Antibody Fv designs against a BppU N-terminal domain-containing protein

The target was a BppU N-terminal domain-containing protein from Streptosporangiaceae, with residues written here without a prefix: MAGIYRLKIDQGSTVKRALRWLRNGVPVDLTGAKARMEIRTSAGGTLLHRLDTINGGLVLGGTDGTIQILIPAAASTAWGTLQGVYDLEVIFPDETVTRLIQGTVAISAEVTTGE

The starting Fv, with heavy (H:) and light (L:) chains each numbered sequentially, was: VH: DVQLQESGPSLVKPSQTLSLTCSVTGDSVTSDQWSWIRKFPGNRLEYMGFVLINGSIEYNPSLKSRISITRDTSKNQYYLDLNSVTTEDTATYYCANYEGAYWGQGTLVTVSA VL: DIVLTQSPATLSVTPGNSVSLSCRASQSVDDYLHWYQQKSHESPRLLIKYASSLVSGIPSRFSGSGSGTDFTLSINSVETEDFGMYFCQQSNSKIPTFGGGTKLEIK

Predicted starting complex, target first:
Amino acid sequence: MAGIYRLKIDQGSTVKRALRWLRNGVPVDLTGAKARMEIRTSAGGTLLHRLDTINGGLVLGGTDGTIQILIPAAASTAWGTLQGVYDLEVIFPDETVTRLIQGTVAISAEVTTGE
Amino acid sequence: DVQLQESGPSLVKPSQTLSLTCSVTGDSVTSDQWSWIRKFPGNRLEYMGFVLINGSIEYNPSLKSRISITRDTSKNQYYLDLNSVTTEDTATYYCANYEGAYWGQGTLVTVSA
Amino acid sequence: DIVLTQSPATLSVTPGNSVSLSCRASQSVDDYLHWYQQKSHESPRLLIKYASSLVSGIPSRFSGSGSGTDFTLSINSVETEDFGMYFCQQSNSKIPTFGGGTKLEIK
């Protein structure tokens, strides 16, 4: 059952977030797992950004159950929305896919524009 | 606007180290993933490696014994060092972000005696 | 390594006609396939990411399709500014790889 999380992003800022997946107070073992997270304008809408364990946007902490979410500053500069949606899926070595978290993304507009 | 510019020698002798600098403006070198890519004569492109936002580095296995990528936050630059070059390392070298949205102009490096 | 084979190597076209460029992967890359344009003496320019997502600022005459191993870049009504090299790139491996390119030239 996916957790519901609102993700806040300041446009043009680097995102570095960390979370830990616990099951009954025990870290879930993420050794050998893969992960993918997509940020879109709406469900089924335009892809704004994709993070995964291949491109380094998601970094898994093995037996610690940790997941780092890393989004480049330039990625949100190009987005034209103040709100979007996302999900984060974990793919275990047995190919089981679990949606860990999902929710809305609130993108705070850049106050100072670069010219 | 993010801008990238390569700098370094245009000529390097065999067996020496090729050292290049990428200067980043309009973004912090710690705010993206930054790559080195080269284009050989004959239009073959090779991804050499990249540094992640958290500072971890991924190298092309074919270069792993010879390549080093580093960054300097105070100068807002990242670097390529390629050791023990041969004439087969003659190429145009590009810095770029990992996503490929921003590229430097490219710098031709010739390896010749 | 994941090998990307682009065909044809050279494609001659009269401006106003439409073309399709092929990229075939040696193994599945899912939709982790991107398309670049490179004109003489210029840096590569990203056109399409994730097989079919048009990059902001790229003309709508460019489109991409495919998944797995077979991918296509289409240019509807080629313009004179479109001539140059086109490369596919996959990112389904730790280190990305590029195809050998297709040269689009005036007929």

All structures were computed and the effect of each swap was inferred from those predictions, with nothing measured.

With H:Y98N/L:N92W/L:K94F, interaction with the target was predicted to be strongly disfavoured relative to the starting design, the initial reference. H:Y98 in CDR-H3 had rested on N55, while the two CDR-L3 residues had only grazed I54. The variant could not be placed reliably. Two new aromatic side chains may have crowded this target loop, but no swap could be blamed individually.

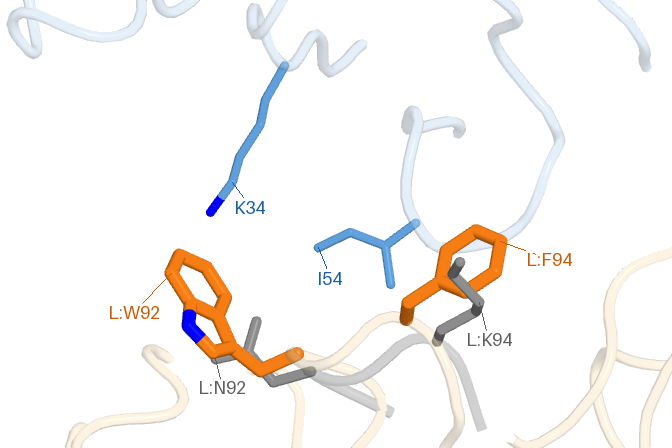
L:K94F and L:N92W near K34 and I54, with old side chains gray, new ones orange and target residues blue. The close-ups each come from a single predicted structure, whose polar contacts are dashed; the text counts only contacts that most of the models share.

For H:L52R/H:I53F/L:S56A, the predicted result was a gain in binding, and this design became the reference. In CDR-H2, H:L52 had sat against G56, whereas arginine only brushed I54, N55 and G56. H:I53 had spanned T14, L70, I71 and P72, and phenylalanine settled on just L70 and P72, a nonpolar patch plausibly suited to a flat ring. L:A56 came into slight contact with A78, and L:K49 gained a hydrogen bond to the L48 backbone. The credit could not be divided among the swaps.

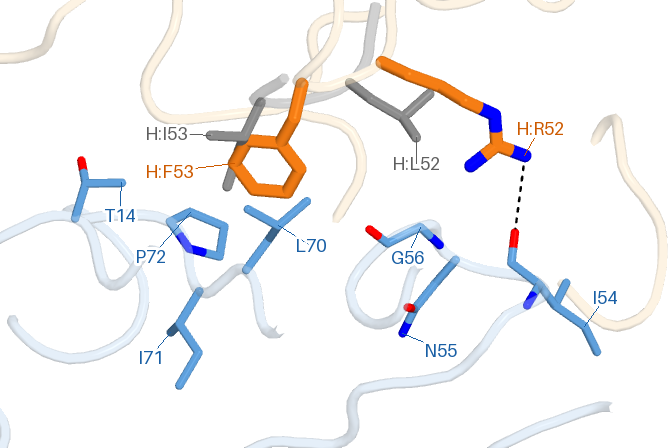
H:I53F and H:L52R with T14, I54, N55, G56, L70, I71 and P72.

The predicted affinity of H:Y98S roughly equalled that of the reference, and the swap was not kept. Serine still lay against N55, but the pose shifted: H:Q33 moved its hydrogen bond from the backbone of N55 to that of I54, and H:S31 let go of T14. The tyrosine ring seemed dispensable here, perhaps because the interface could rearrange.

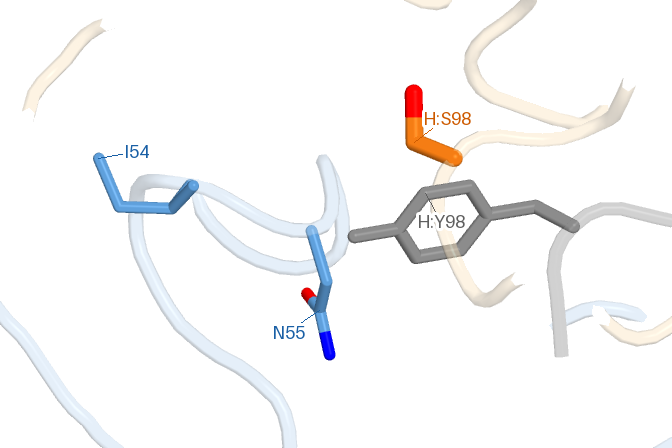
H:Y98S beside I54 and N55.

H:D32I impaired predicted binding and was dropped. The CDR-H1 aspartate had lain against P72, while isoleucine contacted A74 on the adjacent helix. H:Y102 lost its own contact with A74, and H:S31 lost T14. A branched hydrophobic side chain might seem a good match for proline and alanine, but it apparently displaced useful neighbours.

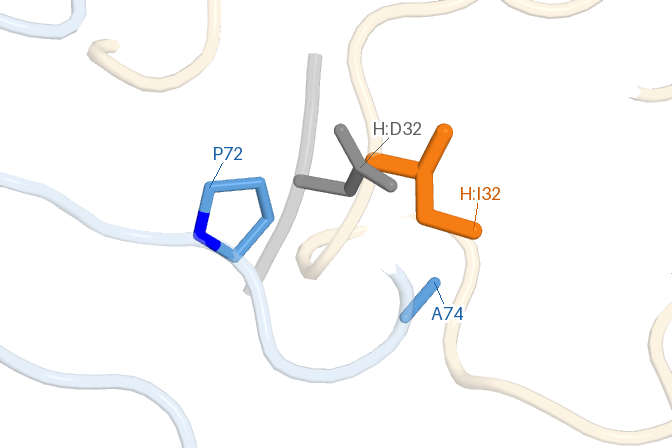
H:D32I beside P72 and A74.

Under L:Y32H/L:V55A, the modelled interaction was favoured, and both swaps entered the reference. L:Y32 in CDR-L1 had pressed against R50, D52 and I54 and hydrogen-bonded to D52, and the smaller histidine kept only that bond. Position L:55 had no consistent target contact with either side chain. L:S53 gained contact with L47, but L:K49 lost its bond to L48 and L:D31 came close to the like-charged E38. These contacts did not readily explain the gain.

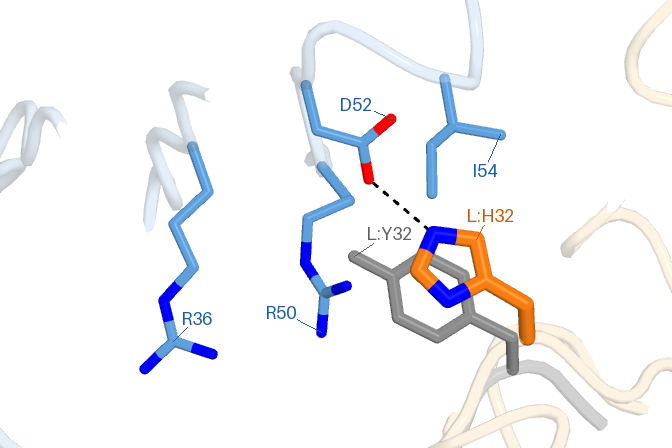
L:Y32H with R36, R50, D52 and I54.

Binding was next computed for L:D31E, and the result was a large gain that made it the new reference. Aspartate had formed a salt bridge with R50 while sitting close to E38. Glutamate, one methylene longer, paired with R40 instead and lay against L47. The extra reach probably let it keep a positive partner while escaping the repulsion. The pose shifted too: H:R52 bonded to the I54 backbone, H:Q33 met G56 and H:D1 met E115, while hydrogen bonds to T14, D52 and N55 from H:S31, L:H32 and L:Y50 were lost.

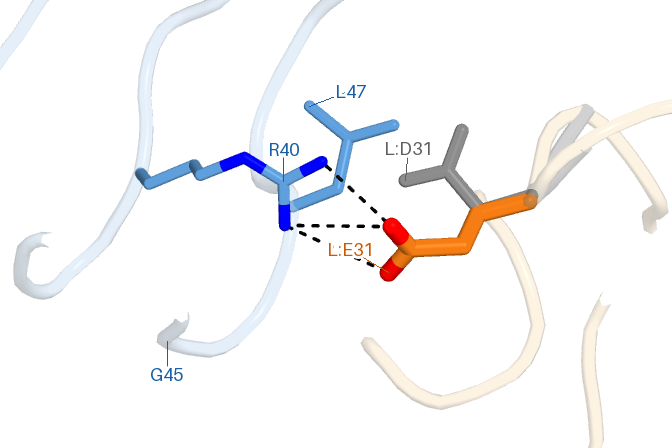
L:D31E with R40, G45 and L47, the old binder laid onto the new pose.

The predicted affinity of H:R52T/H:E99F/L:Y50R trailed far behind that of the reference, which stood. No dependable pose emerged. All three original residues had made hydrogen bonds: H:R52 to the I54 backbone, H:E99 to H49, and L:Y50 to the R50 backbone while covering L47 through R50. Threonine lacks arginine's reach, phenylalanine lacks a hydrogen-bonding group, and an arginine at L:50 might be repelled by R40 and R50. Any of these could have contributed.

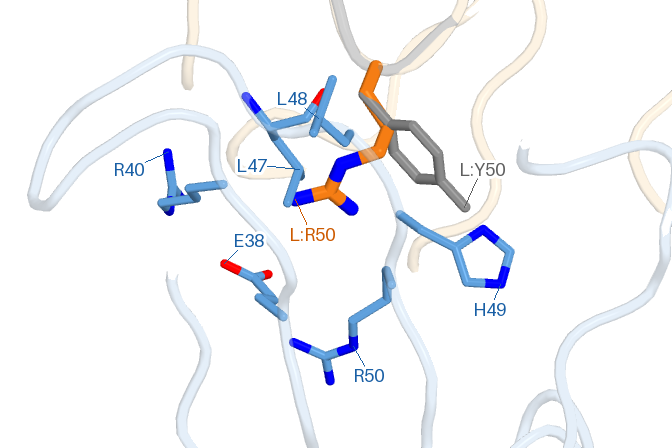
L:Y50R laid onto the earlier design's pose, with E38, R40, L47, L48, H49 and R50.

H:F53G/L:E31Y/L:K49V severely impaired predicted binding and was discarded. The model gave no trustworthy placement, so only the former contacts offered clues. The swaps removed the ring on L70 and P72, the charge paired with R40, and a framework lysine that by then bonded to the A75 backbone. Losing three separate anchors at once was probably too much.

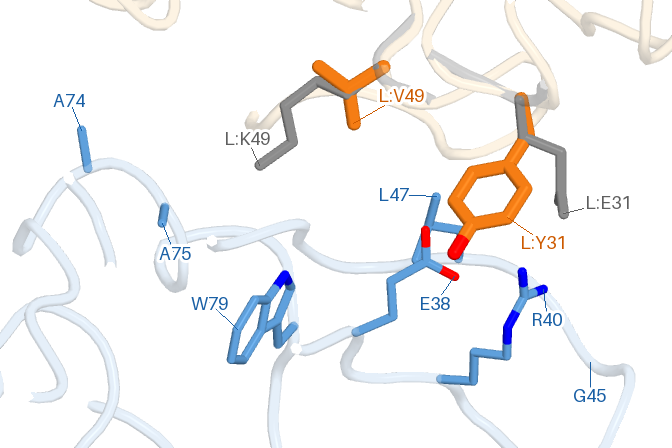
L:E31Y and L:K49V laid onto the earlier design's pose, with E38, R40, G45, L47, A74, A75 and W79.

With H:F53I/L:S52K, interaction was predicted to be disfavoured, and neither swap was kept. The restored isoleucine contacted L70 and P72 as phenylalanine had, and L:K52 in CDR-L2 skimmed T46 as serine had. Elsewhere, H:Q33 lost G56 and L:A56 lost T77. The smaller side chain at H:53 may have seated the Fv less well, although it was not tested alone.

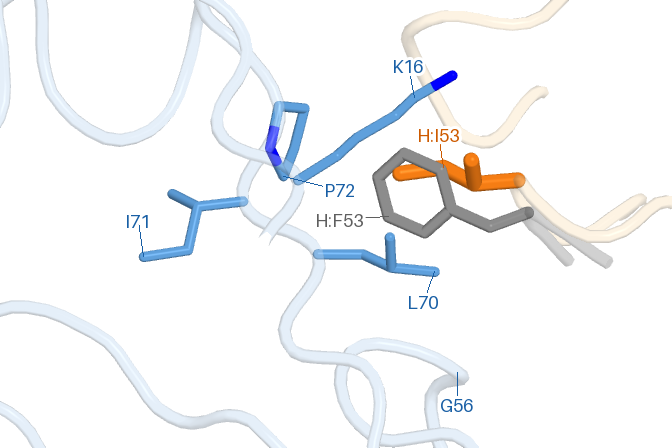
H:F53I with K16, G56, L70, I71 and P72.

For H:S31H/H:F50L/L:E31D, the computed result was a large loss of binding, leaving the reference unchanged. H:H31 hydrogen-bonded to T14, which serine had merely brushed, and H:L50 gave up phenylalanine's faint contact with I54 and N55. L:D31 returned to R50 and the neighbouring E38, without the bridge to R40. The pose shifted, L:H32 traded its bond to E38 for one to D52, and H:Q33 and H:R52 stopped pressing on G56. Given the earlier effect of L:D31E alone, its reversal was the likeliest cause.

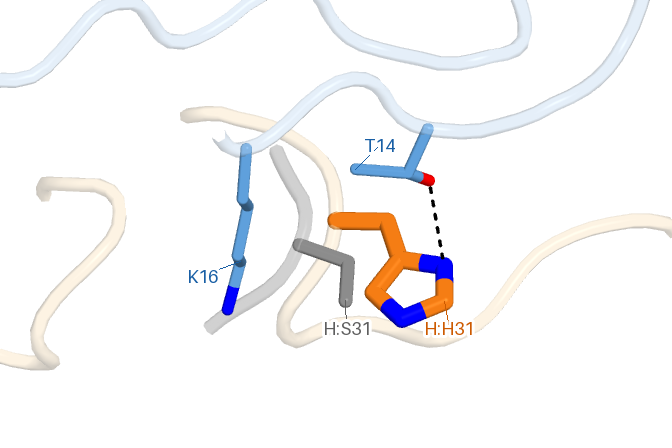
H:S31H beside T14 and K16.

The affinity predicted for H:E99D/L:S52K about matched that of the reference, which was retained. H:E99 in CDR-H3 had bonded to H49 and rested on A75, while the shorter aspartate only grazed these and P72. L:K52 again stayed at the fringe near T46. The bond to H49 thus appeared nonessential, and the tolerance of L:S52K here pointed to H:F53I as the more likely source of their joint loss.

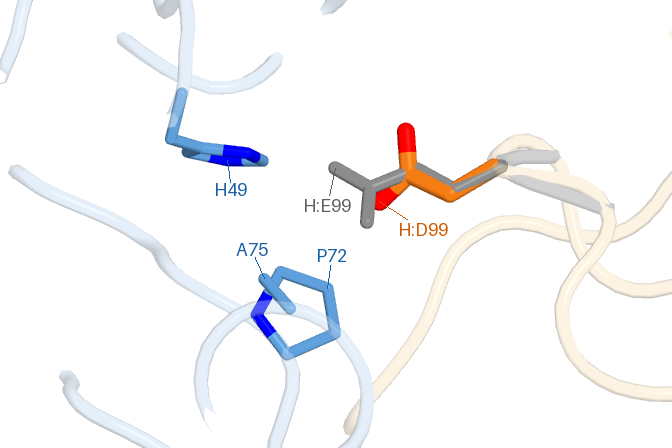
H:E99D with H49, P72 and A75.

H:T30P hardly moved predicted binding and was not adopted. Threonine and proline both made only glancing contact with K16, suggesting that this edge of CDR-H1 contributed little and could accept a more rigid backbone. The contact between H:D1 and E115 disappeared without evident cost.

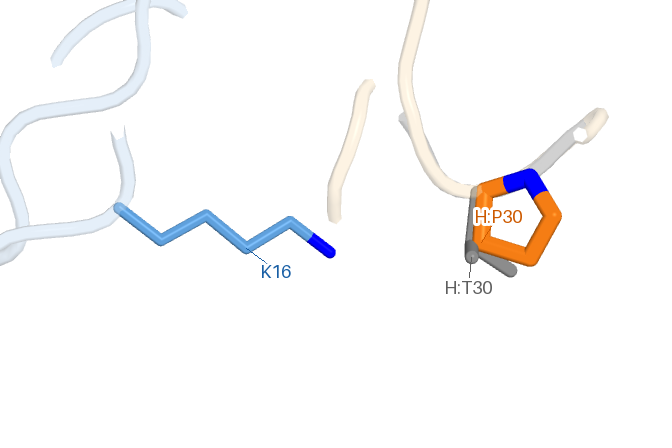
H:T30P beside K16.

Under L:Y50N, the modelled interaction was disfavoured, so tyrosine stayed. Its ring in CDR-L2 had covered L47 and the strand residues L48, H49 and R50, with a hydrogen bond to the R50 backbone. Asparagine reached only L47, and the bonds from L:H32 to E38 and from L:K49 to A75 also went. This single swap suggested that the broad ring both covered the strand and held its neighbours in position.

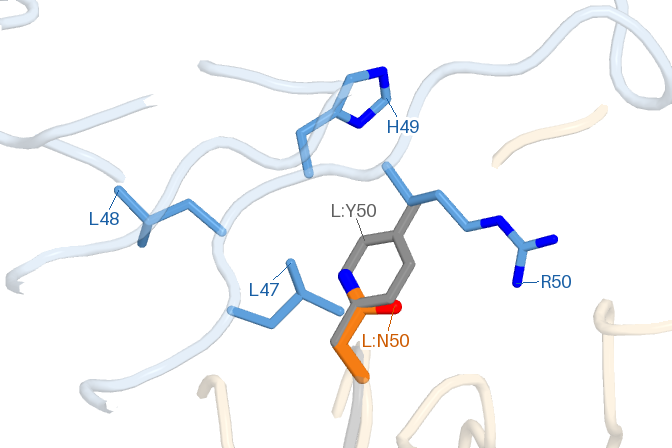
L:Y50N with L47, L48, H49 and R50.

For L:S53H, the predicted result was near parity with the reference, and the swap was left out. Serine in CDR-L2 had lightly touched T46, L47 and L48, whereas histidine fitted against T46, L48, A78 and W79, and H:D1 lost E115. The extra contact brought no clear benefit, possibly because partly burying a polar ring offset it.

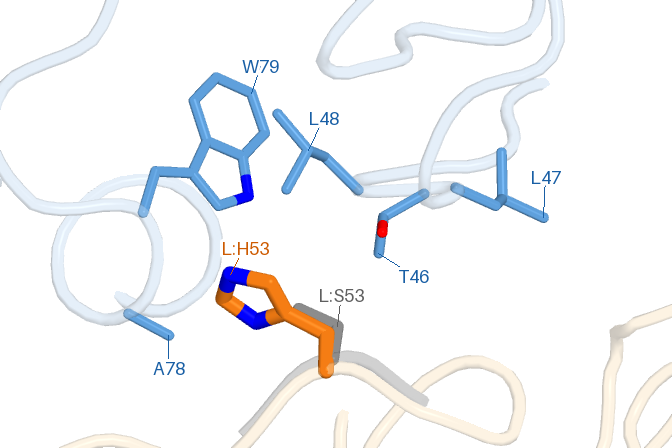
L:S53H with T46, L47, L48, A78 and W79.

The predicted affinity of L:Y50R/L:K94D fell far short of the reference's, and the pair was rejected. There was no reliable pose to inspect. Arginine again replaced the ring over L47 through R50, and aspartate replaced a CDR-L3 lysine that had lain against I54. Every design lacking L:Y50 fared worse, consistent with a need for that ring, though L:K94D may have added to this loss.

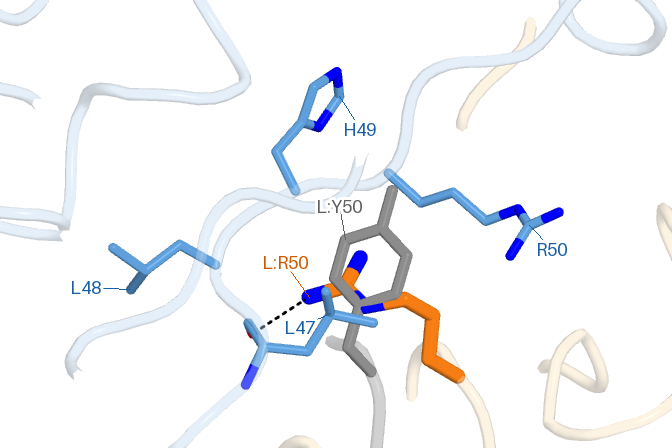
L:Y50R with L47, L48, H49 and R50.

H:F53Y/L:K49W sharply impaired predicted binding and was not carried forward. The complex could not be modelled with confidence. Tyrosine added a hydroxyl to the ring that had sat on L70 and P72, and tryptophan replaced the lysine bonded to the A75 backbone with something much bulkier. Both replacements of L:K49 came with large losses, but each time H:53 had changed too, so their effects could not be separated.

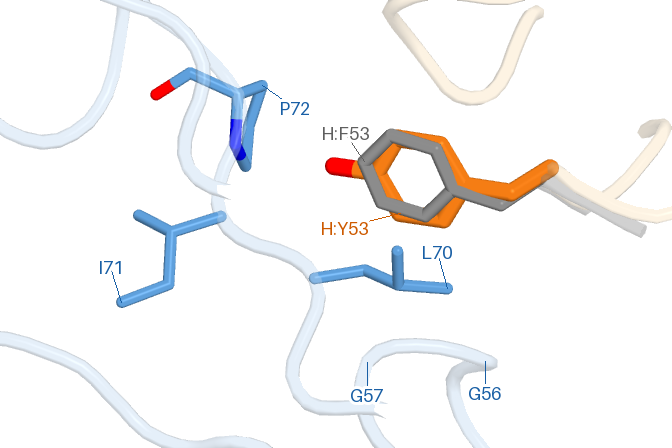
H:F53Y laid onto the earlier design's pose, with G56, G57, L70, I71 and P72.

The best design overall carried H:L52R/H:I53F/L:D31E/L:Y32H/L:V55A/L:S56A and was predicted to bind far better than the start, with a confidently modelled interface.

Its sequence was: VH: DVQLQESGPSLVKPSQTLSLTCSVTGDSVTSDQWSWIRKFPGNRLEYMGFVRFNGSIEYNPSLKSRISITRDTSKNQYYLDLNSVTTEDTATYYCANYEGAYWGQGTLVTVSA VL: DIVLTQSPATLSVTPGNSVSLSCRASQSVDEHLHWYQQKSHESPRLLIKYASSLAAGIPSRFSGSGSGTDFTLSINSVETEDFGMYFCQQSNSKIPTFGGGTKLEIK

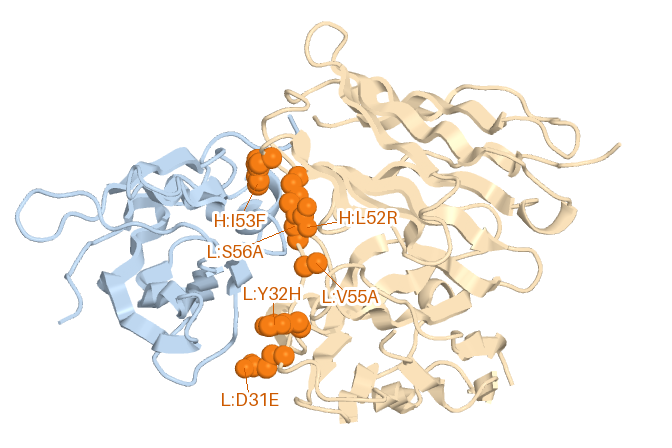
The whole final complex, with the target pale blue, the binder pale orange and side chains that differ from the start as orange spheres.

The predictions most clearly favoured glutamate at L:31, long enough to reach R40 and stay clear of E38, and tyrosine at L:50, covering L47 through R50. With less certainty, since they were only changed alongside other residues, they favoured phenylalanine at H:53 on L70 and P72, histidine at L:32 bonding to E38, and long hydrogen-bond donors at H:52 and L:49 for the backbones of I54 and A75. H:30, H:98, H:99, L:52 and L:53 each accepted a substitution without clear gain. The predictions argued against shortening L:31, replacing the ring at L:50 with a small polar or positive side chain, putting a branched hydrophobic residue at H:32, and changing several anchors at once.